Binding an acidic loop and its hydrophobic neighbors on dynein light chain roadblock-type 2

This site on dynein light chain roadblock-type 2, from Oreochromis niloticus, sets an acidic loop beside hydrophobic side chains and helical arginines. A binder must cover the oily surface while finding partners for the charges it buries. The binder here is an antibody Fv, and every structure and binding effect described is calculated, not measured.

Target: MFLVEQGEEVEAQMKRIEATKGVIGTLVVDPDGVPIRSTLDQSMTLQYAGQLRQLVILARSAVRDIDPQNDLSALRVRSKSNEIIVVTENNYLVIGIQKLPEPDISMSREVGVLAVLQHPFLSA

Starting design: VH: QVQLQQSGADLVRPGASVKLSCTASGFLIMFNIIHWVKQRPEQGLEWIGRIEPADGITKYAPKFQDKATLTADTSSNTAYLQLSSLTSEDTAVYYCGRFTPDLSWGQGTTLTVSS VL: DIVMTQSQKLMSTSVGDRVSITCKASQIFTKLLAWYQQKPGQSPKPLIYLASIRFTGVPDRFTGSGSGTDFTLTINNVQSDDLADYFCLQRYQLPLTFGAGTKLELK

A model of the two together, with the target as the first chain:
Amino acid sequence: MFLVEQGEEVEAQMKRIEATKGVIGTLVVDPDGVPIRSTLDQSMTLQYAGQLRQLVILARSAVRDIDPQNDLSALRVRSKSNEIIVVTENNYLVIGIQKLPEPDISMSREVGVLAVLQHPFLSA
Amino acid sequence: QVQLQQSGADLVRPGASVKLSCTASGFLIMFNIIHWVKQRPEQGLEWIGRIEPADGITKYAPKFQDKATLTADTSSNTAYLQLSSLTSEDTAVYYCGRFTPDLSWGQGTTLTVSS
Amino acid sequence: DIVMTQSQKLMSTSVGDRVSITCKASQIFTKLLAWYQQKPGQSPKPLIYLASIRFTGVPDRFTGSGSGTDFTLTINNVQSDDLADYFCLQRYQLPLTFGAGTKLELK
């Protein structure tokens, strides 16, 4: 598969991610782990690229070990303040960092429960 | 200290095979693509191929498809370049490398093919 | 294959000069271009990646520029330690390909 064709699809994905509400950063990482596009400063770009590449490799290995006919297509990492979304495309990583919306805490004991209940595996 | 340490110089006869090694320290090769490059004074630098050690996936330059075999052993953190059916054209310095912003190449292995 | 052409094989210069080394690609590609420095008996040392970003520890007198097919490594205030061979590398398309190199030497 040509890098030229991958560049066009990657660029389209980047534009969709950049237009999404709450997105505070985007990166593209090539197969060697080199960040080729980033909205972040250089220090943060290198840190995100390196850490997320290692996570993707481990996640891909786990997915394939569980089902050898399957493959990793995306990884979602939710932390306290943001969600990092990594889409894999021919060993390129397209990364979006999205600030999480502030929860409604009018019923304070439910803030933690709402986060758990809204987790994708629970809603399915 | 992130580095790639390559095996020592080798002198071999035509027709033989040789296996060159490249051991990483300070990082795990399973998280990296390892590239191999051939250097001769008149021919410059030529990319041989690359290996993704986690999956064993390899890509080769067409010129080296029938000459080179790339392997890796993640437990020893070592990548290997095997060259077969050696000729005088295989006399060169061979480098392994990780093409990231914070690392360059190993120190090189000089291979001499002489009858 | 993408051919990378460094038209100047040898450049003579003096300490303190500004030197520009060019690399031309046989087709348009993105900024996946790197520059390396190599001294006799040593492995290549990285200088620039993504056409213009310095590797860690590279002095700011080294700058990279260019896009499309035309790329330039500029060395400002050349020092004796900068006398070496300089190669470009394209990482846009397999097989990866290098320029033939430009040797920088003293007049």
């Amino acid at each position: 598969m040509f890098l030229v064709e991958q560049g066009e699809e990657v660029e389209a994905q980047m534009k969709r991610i950049e237009a999404t509400k709450g997105v505070i950063g985007t990166l593209v990482v090539d197969p060697d782990g080199v960040p080729i596009r980033s909205t972040l400063d250089q220090s943060m770009t290198l840190q995100y690229a390196g850490q997320l590449r290692q996570l993707v490799i481990l996640a891909r290995s786990a997915v394939r070990d569980i089902d050898p006919q399957n493959d990793l297509s995306a990884l979602r990492v939710r932390s306290k303040s943001n969600e990092i979304i990594v889409v894999t495309e021919n060993n390129y990583l397209v990364i979006g960092i999205q600030k999480l919306p502030e929860p409604d805490i009018s019923m304070s004991r439910e803030v933690g429960v709402l986060a758990v209940l809204q987790h994708p595996f629970l809603s399915a | 200290q992130v580095q790639l340490q390559q095996s020592g110089a080798d002198l071999v006869r035509p027709g033989a095979s040789v296996k060159l090694s490249c051991t990483a320290s300070g990082f795990l090769i399973m998280f990296n693509i390892i590239h191999w490059v051939k250097q001769r004074p008149e021919q410059g630098l030529e990319w041989i191929g690359r290996i993704e050690p986690a999956d064993g996936i390899t890509k080769y330059a067409p010129k080296f498809q029938d000459k080179a075999t790339l392997t890796a052993d993640t437990s020893s953190n070592t990548a290997y370049l095997q060259l077969s059916s050696l000729t005088s054209e295989d006399t060169a310095v061979y480098y392994c490398g990780r093409f990231t912003p914070d690392l360059s190449w190993g120190q090189g292995t000089t291979l001499t093919v002489s009858s | 294959d993408i051919v990378m052409t460094q038209s100047q094989k040898l450049m003579s210069t003096s300490v303190g000069d500004r030197v520009s080394i060019t690399c031309k690609a046989s087709q348009i590609f993105t900024k996946l271009l790197a520059w390396y420095q190599q001294k006799p008996g040593q492995s290549p040392k990285p200088l620039i990646y993504l056409a213009s970003i310095r590797f860690t520890g590279v002095p700011d007198r080294f700058t990279g520029s260019g896009s499309g097919t035309d790329f330039t490594l500029t060395i400002n205030n050349v020092q004796s330690d900068d006398l070496a061979d300089y190669f470009c590398l394209q990482r846009y398309q397999l097989p990866l390909t290098f320029g033939a190199g430009t040797k920088l030497e003293l007049k």

Numbering is sequential along each chain. Binder residues are marked heavy or light, and unmarked residues are the target's. Initially, heavy His35 and light Arg91 engage the loop's Asp32, while heavy Phe31 lies against a helix. Each step modifies the reference, the best design so far.

Step 1 changes heavy isoleucine 33 to valine, heavy alanine 54 to glycine and light leucine 96 to tyrosine. The isoleucine rests on Pro31, the alanine grazes Ile57, and the leucine has no steady contact. Where does this variant stand in predicted binding?

Result: Ahead, and it becomes the reference. Heavy Val33 meets Asp32, light Tyr96 hydrogen-bonds to it, and heavy Arg50 gains a salt bridge to it and a hydrogen bond to the Pro31 backbone. Better pairing of the carboxylate probably helps, though no substitution is isolated.

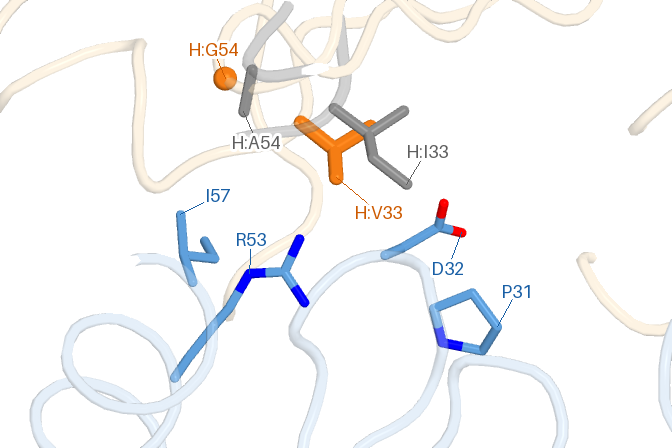
Heavy isoleucine 33 to valine and alanine 54 to glycine near Pro31, Asp32 and Ile57, with old side chains gray, new ones orange and target residues blue. The close-ups each come from a single predicted structure, whose polar contacts are dashed; the discussion ignores those that don't recur across predictions.

Step 2 changes heavy threonine 100 to alanine and light phenylalanine 29 to isoleucine. Only the threonine reaches the target, brushing Asp32, Gly33 and Val34. What is the computed verdict on binding?

Result: No real change, so the reference stays. Heavy Ala100 settles against Gly33 and Val34, but heavy Pro101 leaves Pro35 and Leu46, perhaps canceling the gain.

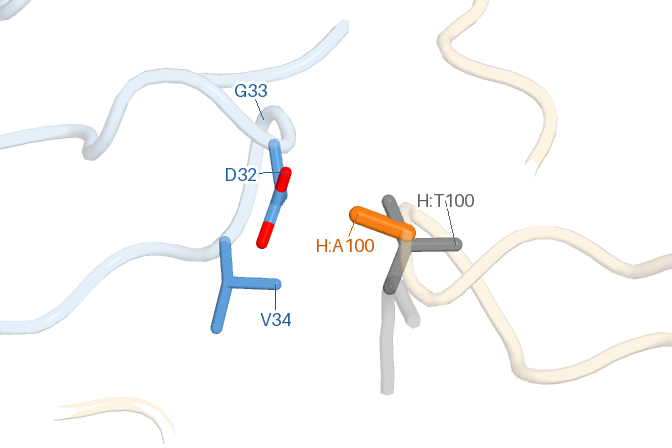
Heavy threonine 100 to alanine beside Asp32, Gly33 and Val34.

Step 3 combines heavy phenylalanine 99 to proline, heavy threonine 100 to alanine and light arginine 54 to lysine. Both heavy residues skim the acidic loop, and the arginine makes a backbone hydrogen bond with Gln42. Is the variant predicted to bind more or less avidly?

Result: Less avidly. Heavy Pro99 and Ala100 lie against the loop, but the Gln42 bond and the Pro35 contact disappear, losses that may contribute.

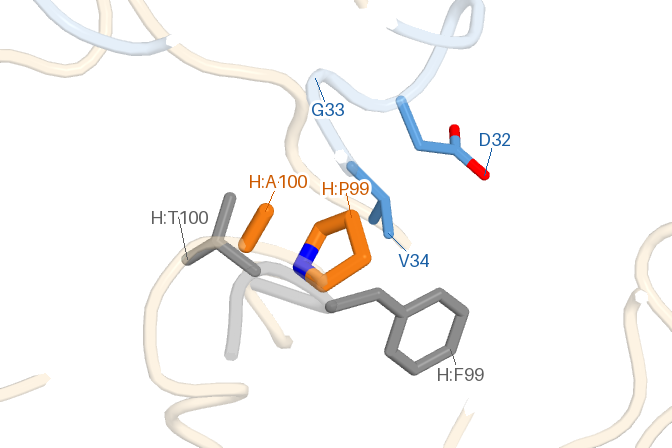
Heavy phenylalanine 99 to proline and threonine 100 to alanine by Asp32, Gly33 and Val34.

Step 4 changes heavy methionine 30 to leucine, phenylalanine 99 to proline and proline 101 to threonine. These respectively graze Ile57 and Leu58, graze Asp32 and Val34, and rest on Pro35 and Leu46. Is this likely to strengthen binding?

Result: No, it is predicted to weaken it greatly. Heavy Leu30 loses Leu58 and heavy Thr101 loses Pro35. Moving a proline may also distort the binder's loop.

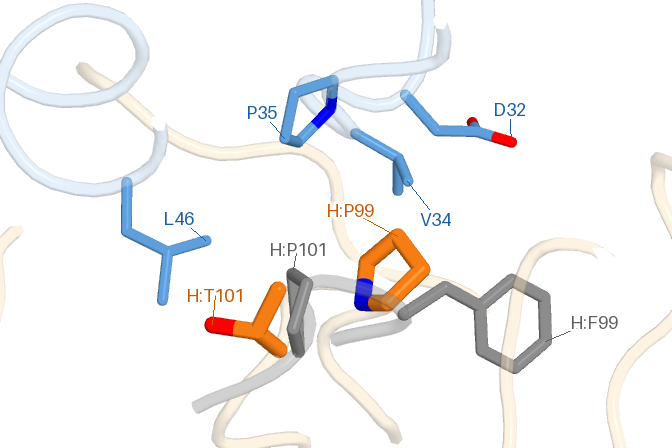
Heavy phenylalanine 99 to proline and proline 101 to threonine near Asp32, Pro35 and Leu46.

Step 5 changes heavy leucine 28 to lysine, phenylalanine 99 to proline and threonine 100 to alanine. The leucine has no steady contact, and the others skim the acidic loop. What is this expected to do to binding?

Result: Likely nothing. Heavy Pro99 and Ala100 sit as in step 3, and heavy Lys28 finds no partner. The proline can evidently be tolerated in some combinations.

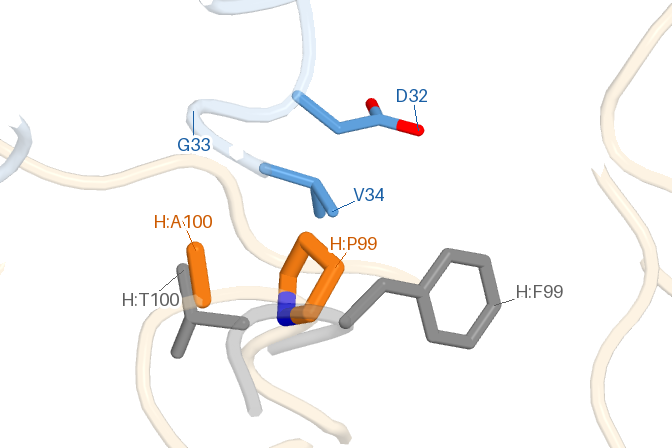
Heavy phenylalanine 99 to proline and threonine 100 to alanine against Asp32, Gly33 and Val34.

Step 6 changes heavy aspartate 55 to leucine, light tyrosine 49 to threonine and light leucine 50 to isoleucine. The aspartate now only grazes Arg64, the tyrosine covers Val34, and the leucine covers Ile36. Where does predicted binding stand?

Result: Behind the reference. Light Ile50 keeps Ile36, but light Thr49 scarcely reaches Val34, and heavy Leu55 meets Arg60. Reduced hydrophobic cover or the missing acid near arginines could be responsible.

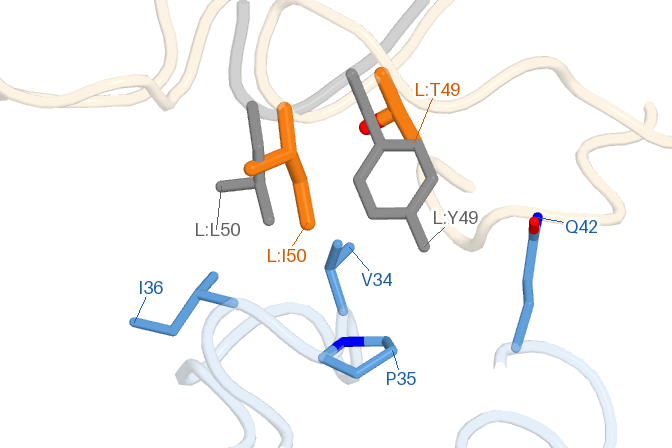
Light tyrosine 49 to threonine and leucine 50 to isoleucine near Val34 and Ile36.

Step 7 changes heavy phenylalanine 31 to isoleucine and phenylalanine 99 to valine. The first lies across Gln54, Ile57 and Leu58, with a backbone hydrogen bond to Arg53, while the second brushes Asp32 and Val34. What is the modelled verdict?

Result: Strongly unfavorable, with no reliable pose. Since position 99 can tolerate losing its phenyl ring, the ring on the helix is the likelier loss.

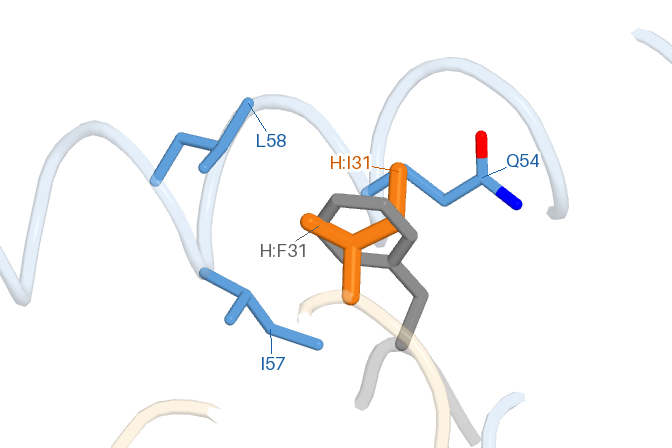
Heavy phenylalanine 31 to isoleucine near Gln54, Ile57 and Leu58.

Step 8 pairs heavy aspartate 55 to leucine with light tyrosine 49 to histidine, at the positions facing Arg64 and Val34. Is predicted binding more or less avid?

Result: Less avid. Heavy Leu55 meets Ile57 and Arg60, light His49 hardly reaches Val34, and heavy Arg50 loses its bond to Pro31. As in step 6, either position could be responsible.

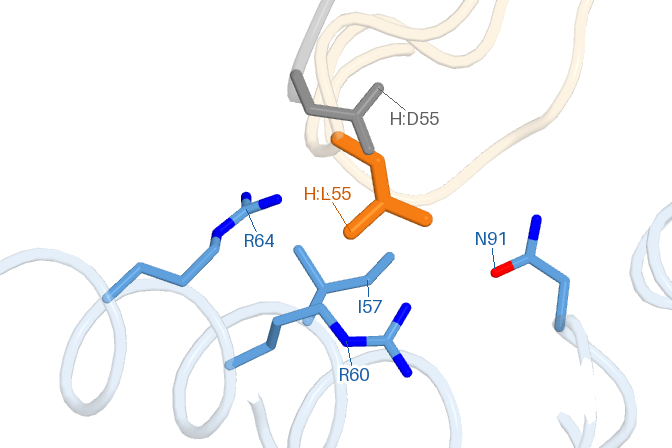
Heavy aspartate 55 to leucine near Ile57, Arg60 and Arg64.

Step 9 changes heavy valine 33 to histidine and threonine 100 to alanine. The valine sits against Asp32, and the threonine skims the same loop. Is stronger binding likely?

Result: No, predicted binding falls sharply, and the pose is uncertain. The alanine is tolerated elsewhere, which suggests the histidine crowds the space around Asp32.

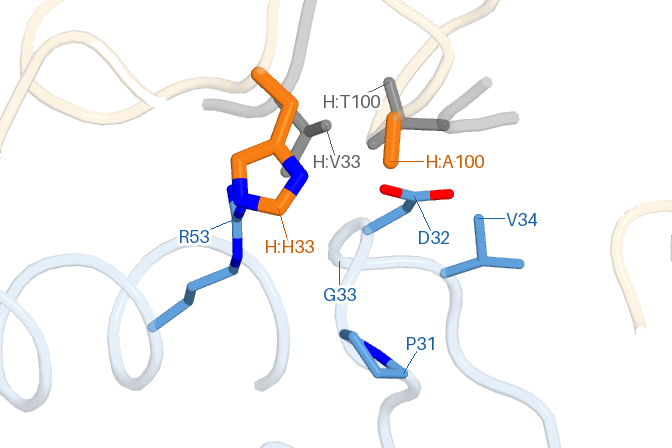
Heavy valine 33 to histidine and threonine 100 to alanine along Pro31 to Val34.

Step 10 changes light tyrosine 49 to lysine, leucine 50 to methionine and phenylalanine 55 to tyrosine. The first two cover Val34 and Ile36, and the third has no steady contact. What is the expected effect on binding?

Result: It likely diminishes greatly, and no dependable pose emerges. A charged lysine plausibly suits this hydrophobic patch poorly, though it is not tested alone.

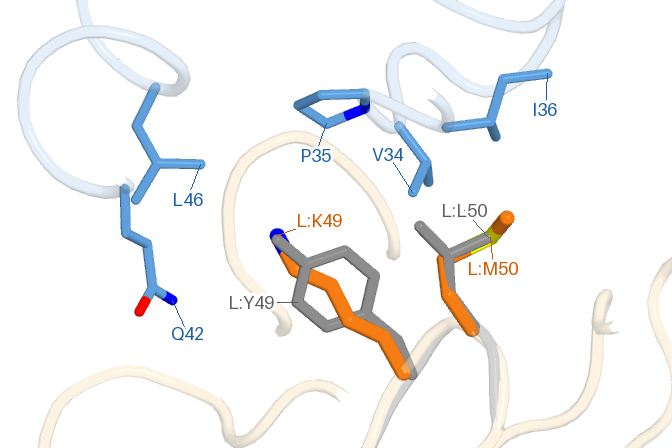
Light tyrosine 49 to lysine and leucine 50 to methionine near Val34 and Ile36, overlaid on the reference pose.

Step 11 changes heavy valine 33 to leucine, light phenylalanine 55 to tyrosine and light tyrosine 96 to leucine. The valine touches Asp32, the tyrosine hydrogen-bonds to it, and the phenylalanine has no steady contact. Where does predicted binding stand?

Result: Behind the reference. Heavy Leu33 touches Pro31 and Asp32, but light Leu96 loses contact, and heavy Arg50 loses both its polar links. Extra packing apparently cannot replace the carboxylate's partners.

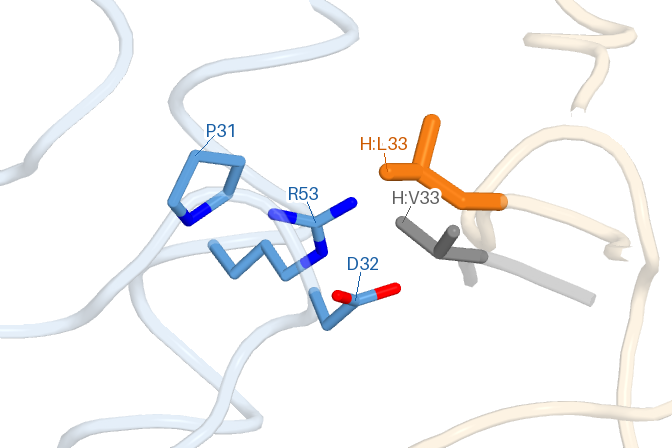
Heavy valine 33 to leucine beside Pro31 and Asp32.

Step 12 changes heavy threonine 100 to serine, heavy aspartate 102 to phenylalanine and light tyrosine 96 to histidine. The threonine skims the loop, the aspartate has no steady contact, and the tyrosine bonds to Asp32. What is the computed verdict?

Result: Much weaker binding, without a trustworthy pose. Losing the tyrosine hydroxyl is one possible cause among the three substitutions.

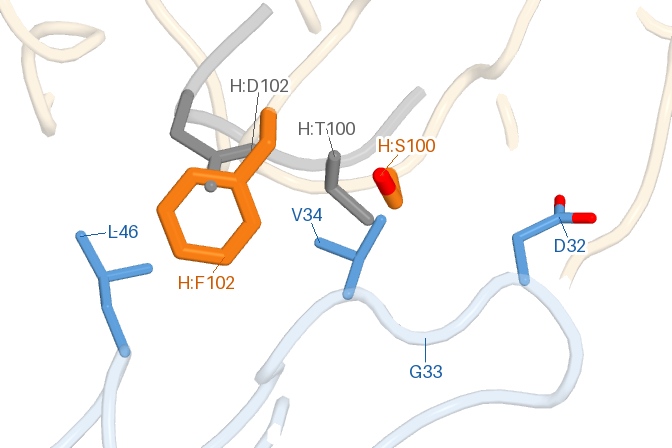
Heavy threonine 100 to serine and aspartate 102 to phenylalanine near Asp32, Val34 and Leu46.

Step 13 changes light lysine 31 to arginine, leucine 50 to tryptophan and tyrosine 96 to histidine. The lysine has no steady contact, the leucine covers Ile36, and the tyrosine bonds to Asp32. Is predicted binding more or less avid?

Result: Far less avid. Light Trp50 still covers Ile36, but light His96 loses Asp32, and heavy Arg50 loses its bond to Pro31. Histidine is probably too short to stand in for tyrosine here.

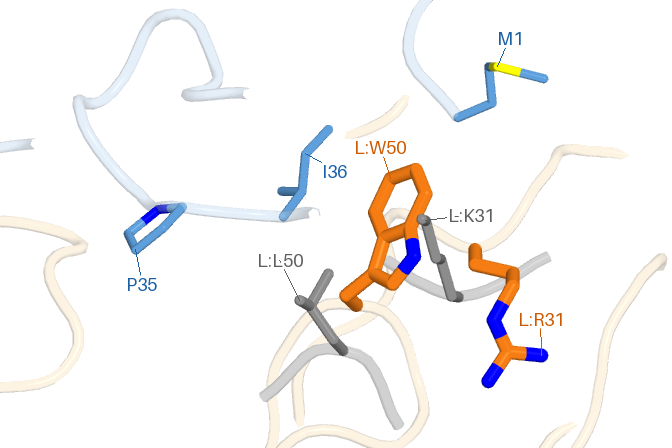
Light lysine 31 to arginine and leucine 50 to tryptophan near Met1, Pro35 and Ile36.

Step 14 combines heavy isoleucine 57 to glutamate, heavy threonine 100 to alanine and light arginine 54 to lysine. The isoleucine has no steady contact, the threonine skims the loop, and the arginine makes its backbone bond with Gln42. Is this likely to strengthen binding?

Result: Yes, by prediction, and this becomes the reference. Heavy Ala100 meets Gly33 and Val34, heavy Phe99 meets Asp32, and light Lys54 keeps the Gln42 bond. Heavy Glu57 only grazes Asn91. The packing gains and losses resemble those of neutral step 2, so contacts do not clearly explain the improvement.

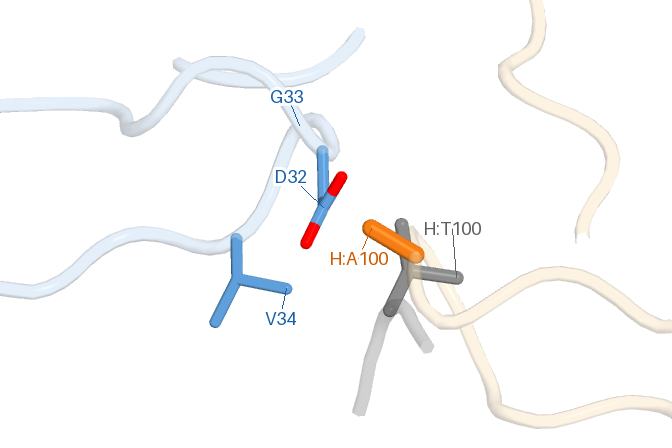
Heavy threonine 100 to alanine next to Asp32, Gly33 and Val34.

Step 15 changes light phenylalanine 29 to isoleucine and phenylalanine 55 to tyrosine. Neither original residue steadily touches the target. What is this expected to do to binding?

Result: Likely enhance it, and both substitutions carry forward. Neither new residue makes steady contact, so any benefit is presumably indirect.

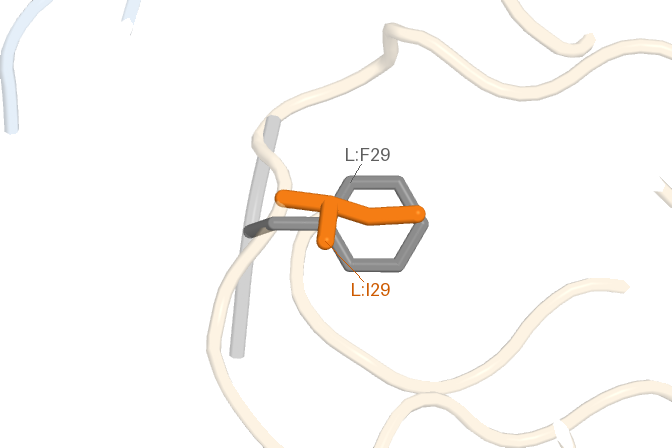
Light phenylalanine 29 to isoleucine, with no target residue near enough to draw.

Step 16 changes heavy methionine 30 to leucine and phenylalanine 99 to proline. The methionine grazes Ile57, and the phenylalanine rests on Asp32. Where does predicted binding stand?

Result: Far behind the reference. Both contacts persist, yet light Ile28 and Thr30 lose their hold on Met1 and Leu3, hinting at a shifted pose. This pair also appears in step 4, and step 5 tolerates the proline, casting suspicion on the leucine or the combination.

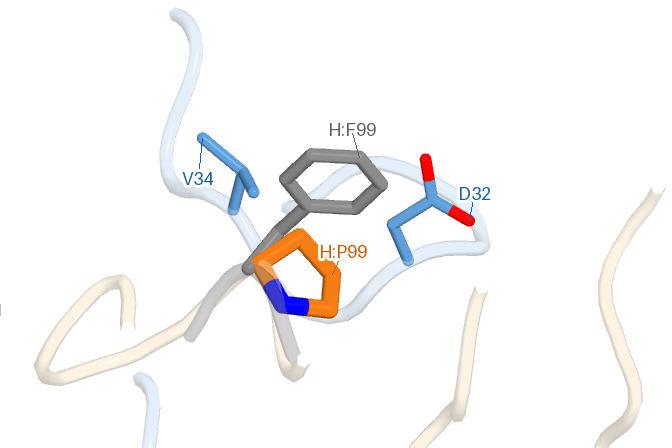
Heavy phenylalanine 99 to proline beside Asp32 and Val34.

The best design comes from step 15 and carries the substitutions of steps 1, 14 and 15. It has a confidently modelled interface and is predicted to bind far better than the start.

Final design: VH: QVQLQQSGADLVRPGASVKLSCTASGFLIMFNVIHWVKQRPEQGLEWIGRIEPGDGETKYAPKFQDKATLTADTSSNTAYLQLSSLTSEDTAVYYCGRFAPDLSWGQGTTLTVSS VL: DIVMTQSQKLMSTSVGDRVSITCKASQIITKLLAWYQQKPGQSPKPLIYLASIKYTGVPDRFTGSGSGTDFTLTINNVQSDDLADYFCLQRYQLPYTFGAGTKLELK

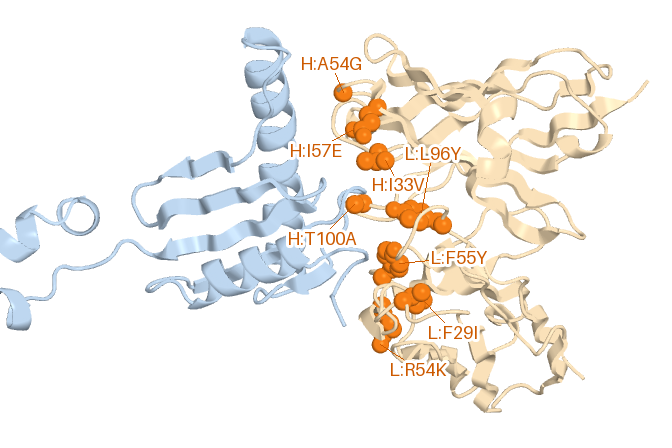
The final complex, with the target pale blue, the binder pale orange and side chains that differ from the start as orange spheres.

The predictions favor surrounding Asp32 with polar partners: hydrogen bonds from heavy His35 and light Tyr96, and salt bridges from heavy Arg50 and light Arg91, which also pairs with Asp30. Small side chains, heavy Val33 and Ala100, fit beside this loop. Hydrophobic cover comes from heavy Phe31 on Ile57 and Leu58, light Tyr49 on Val34, and light Leu32 and Leu50 on Ile36. Heavy Glu52 and Asp55 supply acids for Arg53 and Arg64, while light Ile28, Thr30, Tyr92 and Gln93 hold the target's N-terminus.

Although drawn from combined substitutions, the predictions argue against enlarging heavy Val33, replacing heavy Phe31 or light Tyr49 or Tyr96, making heavy Asp55 hydrophobic, and pairing heavy Leu30 with heavy Pro99.